User: Which surface of the target does this nanobody cover? The target is an AprI/Inh family metalloprotease inhibitor from the Pseudomonas chlororaphis group.

Target sequence: MTPHTLSCKTATWLLATLTIFYGALTMASSLRLADPSELVGHWQLQQAADPANGCTLDLLQNAALGDGAECLSKWIGEAAVGWFPEPDGIAITGREGSKVIFFSRQKDGLYEARLKSDGLIVLQRAAN

Starting nanobody: EVQLVESGGGLVQAGGSLRLSCVASGIITEMLVGAWYRQPPGNERDWVATIMYLYQFAADSVKGRFTVSRDNAKNTLYLQMNSLEPEDTATYYCWDSTGKIWGQGTLVTVSS

Advisor: It covers the target's loop from A48 to A52 and the neighbouring strands, which carry Q44, Q106, K107, L110, L120, V122 and Q124. The binder's framework residues Y37, W47 and W102 join the CDRs around the loop, while CDR2 also lies across the strands. Numbering runs sequentially along each chain and follows no antibody scheme. Every structure and outcome here is computed, with no experimental backing.

User: Does the Y55V variant represent an improvement in binding to the target?

Advisor: No; predicted binding is neither better nor worse. Y55, in the binder's CDR2, only grazes the target's E112 and L120, and the shorter valine makes no lasting contact. Elsewhere, binder W47 picks up target A48, while binder T50 and Y53 lose their packing against P51 and Q106 respectively. The ring appears to contribute little here. The starting design remains the incumbent, meaning the best so far, on which each step builds.

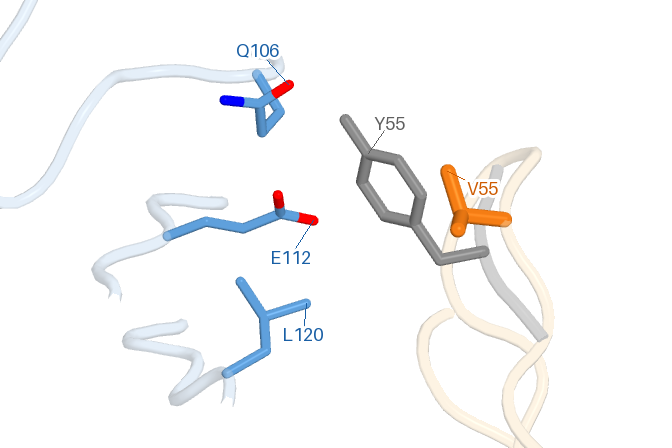
Y55V near target Q106, E112 and L120, with the old side chain in gray, the new one in orange and target residues in blue. The close-ups each come from a single predicted structure, whose polar contacts are dashed; a bond that most other predictions lack is treated as absent in the text.

User: Say T98V goes into the binder. Gain, loss, or no real change?

Advisor: No real change is predicted. T98 in CDR3 brushes the target's A127. Valine has a similar shape, with a methyl in place of the hydroxyl, and finds no steady partner. That suggests the hydroxyl does little for the interface, and the incumbent stays.

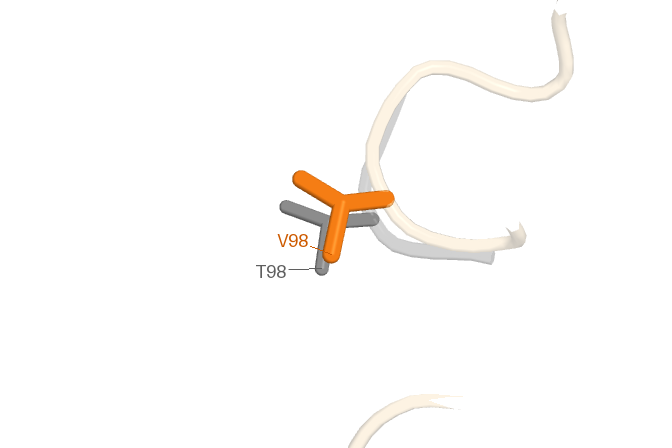
T98V, with no target residue near enough to be drawn.

User: Weaker or stronger: the binder with E30Q?

Advisor: Neither, as modelled. E30 in CDR1 forms a salt bridge with the target's K107. Glutamine keeps the length but drops the charge, leaving only a faint touch on that lysine. The pairing seems dispensable, perhaps because water competes well for charged groups at a protein surface. E30 is retained.

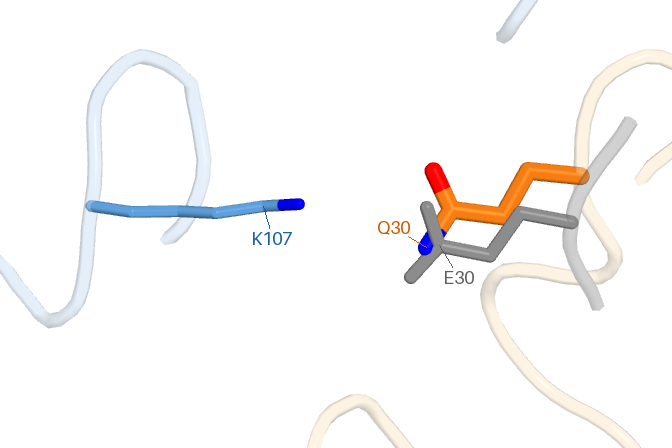
E30Q beside target K107.

User: For binding to the target, is Y53H an upgrade or a downgrade?

Advisor: Neither; it is computed to be a sideways move. Y53 in CDR2 rests against the target's Q106 and L110. The smaller histidine ring keeps L110 and gives up Q106, so the extra reach of tyrosine apparently matters little. The incumbent is unchanged.

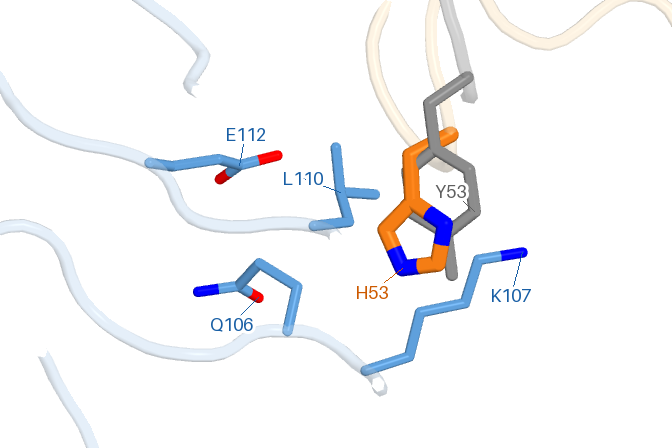
Y53H among target Q106, K107, L110 and E112.

User: Quick check on S97P: gain, loss, or wash?

Advisor: A large predicted loss. S97 in CDR3 sits lightly against the target's Q46 and Q124, and with proline there the binder cannot be placed reliably on the target. Proline restricts the backbone and removes its amide hydrogen, so it may distort CDR3, although there are no trustworthy new contacts to confirm this. Serine stays.

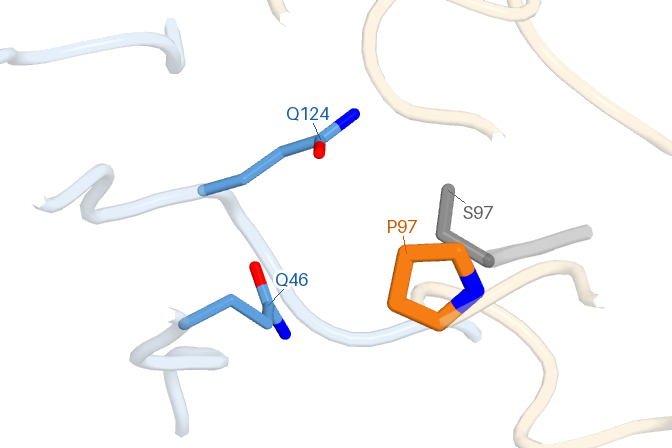
S97P near target Q46 and Q124.

User: Comment on whether F57H favours or disfavours binding.

Advisor: It does neither in the prediction. F57 in CDR2 lies against the target's A48 and L120, whereas the more polar histidine meets A48 and A49. Binder Y53 also gains target K107, and binder W95 gains target Q46. The contacts shift without a net benefit, so the substitution is not kept.

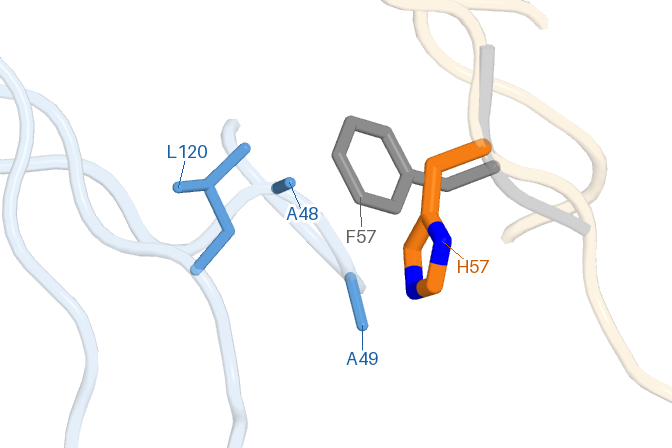
F57H with target A48, A49 and L120.

User: Is the F57L variant an improvement?

Advisor: Yes, a predicted improvement, and it becomes the incumbent. Leucine keeps the contact with target A48 and trades L120 for A49. Binder Y53 gains target K107, while binder T50 loses its packing against P51. Histidine reaches the same alanines without helping, so the contacts alone do not explain the gain. A plausible reading is that a nonpolar, aliphatic side chain suits their methyl groups better than a ring does.

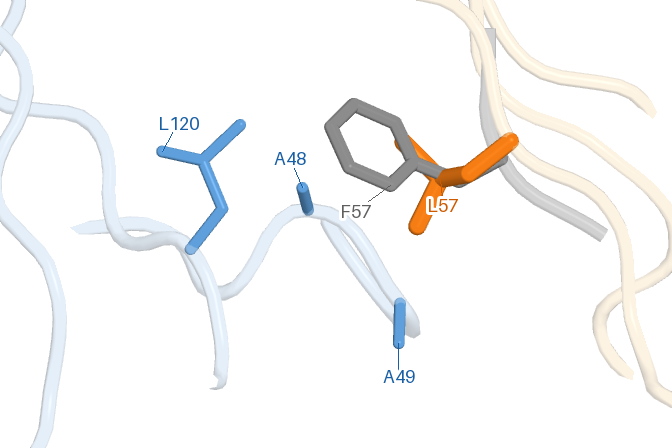
F57L with target A48, A49 and L120.

User: Suppose A35V is added to that incumbent. Gain, loss, or no real change?

Advisor: A loss, and the computed drop is large. Binder A35, in CDR1, sits against the target's P51, and the valine variant has no dependable bound arrangement. Binder V33, Y37 and W95 also gather around that proline, so there is probably no room for two more methyl groups. Alanine is kept.

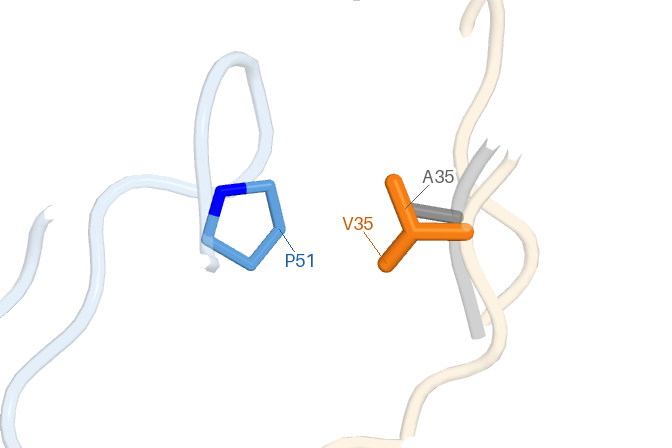
A35V beside target P51.

User: Is the binder weaker or stronger with S97A?

Advisor: Weaker, by prediction. In the incumbent carrying F57L, binder S97 makes a hydrogen bond to the target's Q124. Alanine lacks the hydroxyl and only skims Q46 and Q124. Binder L32 also loses target Q124, and binder V33 loses P51. The neighbouring T98 forms its own hydrogen bond to Q124, but this apparently fails to compensate, and S97 stays.

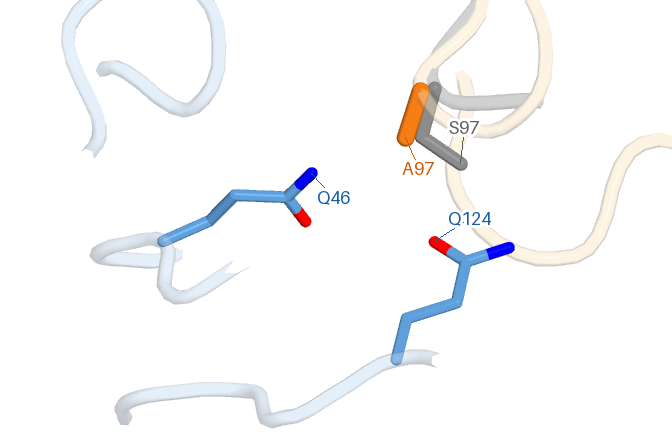
S97A near target Q46 and Q124.

User: Is V33F an upgrade or a downgrade?

Advisor: A predicted downgrade. V33 in CDR1 touches the target's P51, whereas phenylalanine lies against Q46 and V122. Binder K100 gains a hydrogen bond to target Q44, but binder S97 loses its bond to Q124 and Y53 loses contact with Q106. The bulky ring may unsettle its surroundings at a greater cost than its new contacts repay. Valine stays.

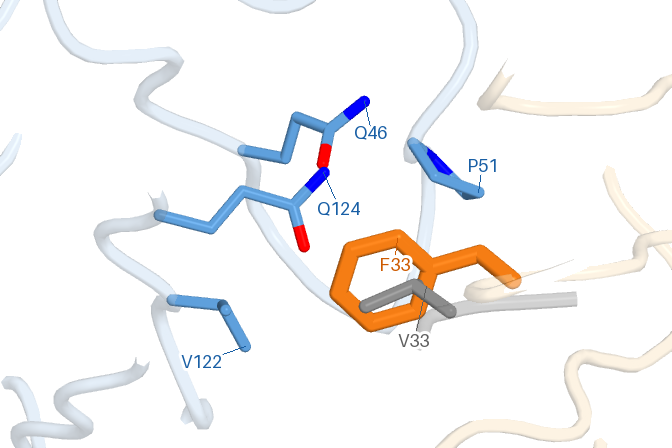
V33F among target Q46, P51, V122 and Q124.

User: And S97I: gain, loss, or wash?

Advisor: A large loss in modelled binding. Isoleucine presses against the target's Q46 and Q124 but cannot make serine's hydrogen bond to Q124. It fares worse than alanine, which suggests an added penalty for putting a branched hydrocarbon beside these polar amides. More packing need not make a better interface, and the incumbent stands.

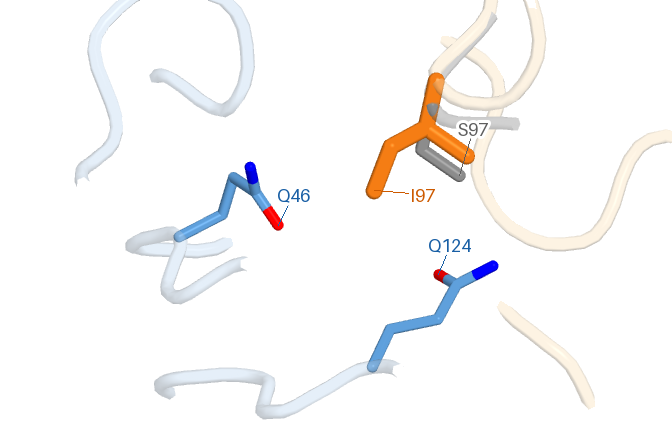
S97I near target Q46 and Q124.

User: Does L57Y favour or disfavour binding?

Advisor: It is expected to disfavour binding. Binder L57 contacts the target's A48 and A49, while tyrosine keeps only A48. Nearby, binder Y55 loses the packing it has against target L120 in this incumbent. The result fits the idea that rings suit position 57 less well than leucine, which is retained.

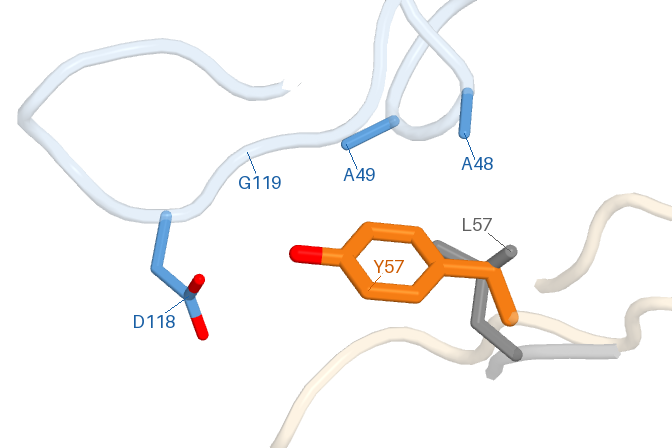
L57Y with target A48, A49, D118 and G119.

User: With F57L in place, does S97P represent an improvement?

Advisor: No, a severe predicted regression, as it is in the starting design. Proline removes the hydroxyl that bonds to the target's Q124, and again no reliable complex emerges. Alanine also lacks that hydroxyl and costs less, so backbone strain or poor fit probably adds to the damage. S97 is kept.

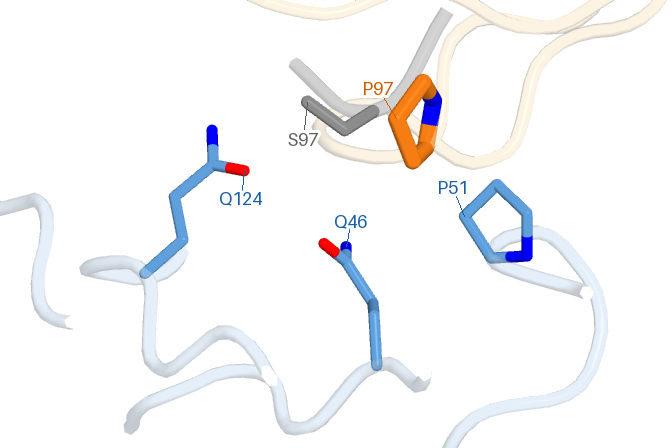
S97P laid onto the incumbent's pose, with target Q46, P51 and Q124.

User: Say the binder takes T50L. Gain, loss, or no real change?

Advisor: A large computed loss. T50 in CDR2 hydrogen-bonds to the backbone of the target's A48, and the leucine variant cannot be positioned with confidence. Leucine's side chain is bigger and cannot make that bond. Either difference could be responsible, and this step does not separate them. Threonine stays.

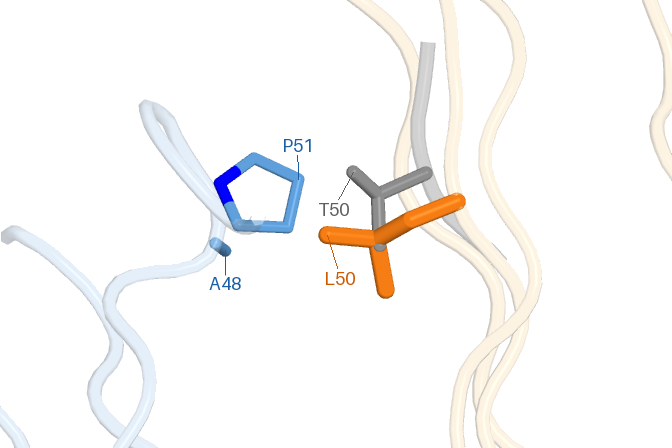
T50L beside target A48 and P51.

User: Weaker or stronger with Y55K?

Advisor: Stronger in the prediction, making F57L+Y55K the incumbent. Before this substitution, binder Y55 lies against the target's E112 and L120. Lysine gives up L120, still packs against E112 and adds a salt bridge to it. A long, positively charged side chain complements that carboxylate, which probably explains the gain. Valine offers no such pairing, consistent with its neutral result in the starting design.

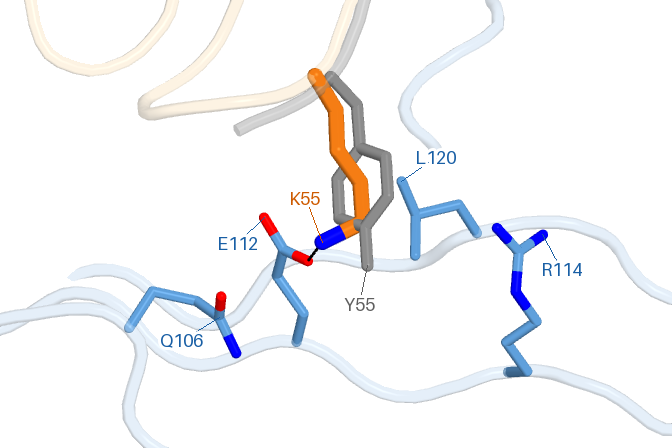
Y55K among target Q106, E112, R114 and L120.

User: Upgrade or downgrade for T98Y?

Advisor: Neither; the modelled move is sideways. Binder T98 only brushes the target's Q124 and A127, and tyrosine settles against A127 with no evident benefit. Together with the valine result, this suggests a tolerant position at the edge of the interface. The incumbent keeps threonine.

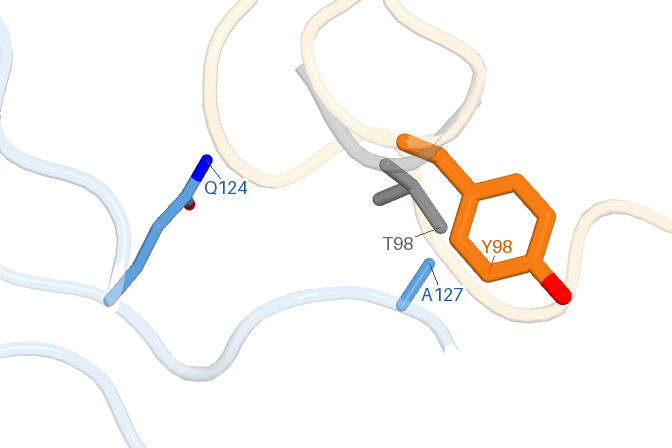
T98Y near target Q124 and A127.

User: Quick check on L57V: gain, loss, or wash?

Advisor: A predicted wash. In the current incumbent, binder L57 rests against the target's A48, and valine does the same. Binder W47 gains contact with A48, while binder V33 loses P51. A smaller aliphatic side chain seems to serve about as well, but brings no advantage, so leucine stays.

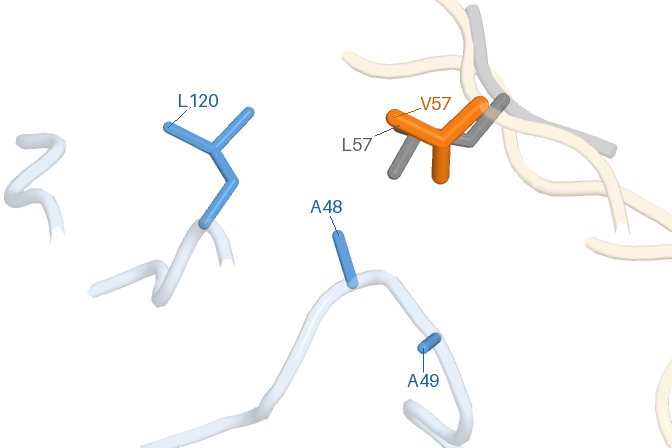
L57V with target A48, A49 and L120.

User: Comment on whether V33L favours or disfavours binding.

Advisor: It does neither, as computed, and is not carried forward. Leucine preserves valine's contact with the target's P51 and also reaches V122, while the backbone of binder S97 gains a hydrogen bond to target Q44. These additions bring no clear reward. Phenylalanine reaches V122 too but fares worse than valine, so the position seems to accept modest aliphatic growth more readily than a rigid ring.

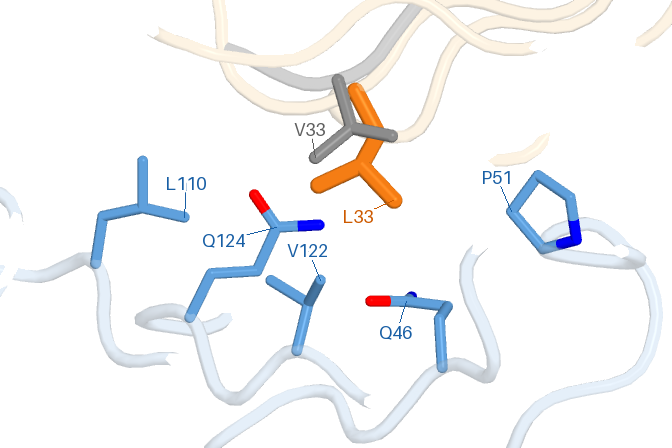
V33L among target Q46, P51, L110, V122 and Q124.

User: Which design comes out best overall?

Advisor: The nanobody with F57L+Y55K, both in CDR2. Its predicted binding is far better than that of the starting design, and its interface is modelled with confidence.

Final sequence: EVQLVESGGGLVQAGGSLRLSCVASGIITEMLVGAWYRQPPGNERDWVATIMYLKQLAADSVKGRFTVSRDNAKNTLYLQMNSLEPEDTATYYCWDSTGKIWGQGTLVTVSS

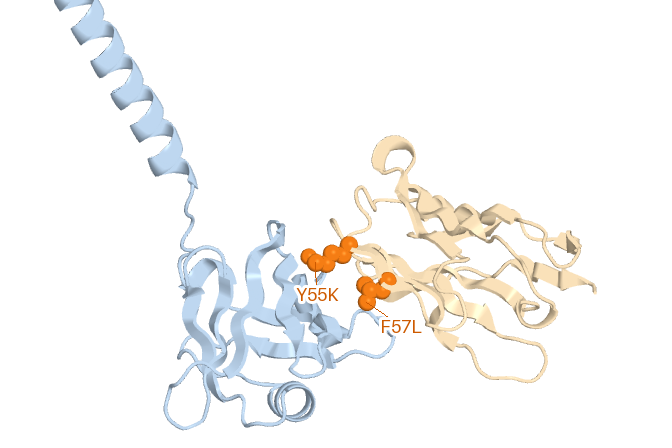
The whole final complex, with the target in pale blue, the binder in pale orange and the side chains of binder K55 and L57 as orange spheres.

User: What does this target want from a binder?

Advisor: The predictions favour a close fit around the target's loop from A48 to A52. That means a small residue at binder position 35 against P51, and threonine at 50 to bond with the backbone of A48. Binder Y37 hydrogen-bonds to target D50 and the backbone of A52, with binder W47, W95 and W102 lining the same loop. On the strands, binder M52 covers target E112, L120 and V122. No step alters those aromatics or the methionine, so their importance is inferred from contacts alone.

The predicted gains come from an aliphatic side chain at binder position 57, beside target A48, and lysine at 55, paired with target E112. At binder position 97, serine is favoured, being small and able to hydrogen-bond to target Q124. Binder positions 30, 53 and 98 tolerate the substitutions tried, and 33 takes valine or leucine. The predictions argue against valine at 35, leucine at 50, phenylalanine at 33, a ring in place of leucine at 57, and alanine or especially isoleucine or proline at 97.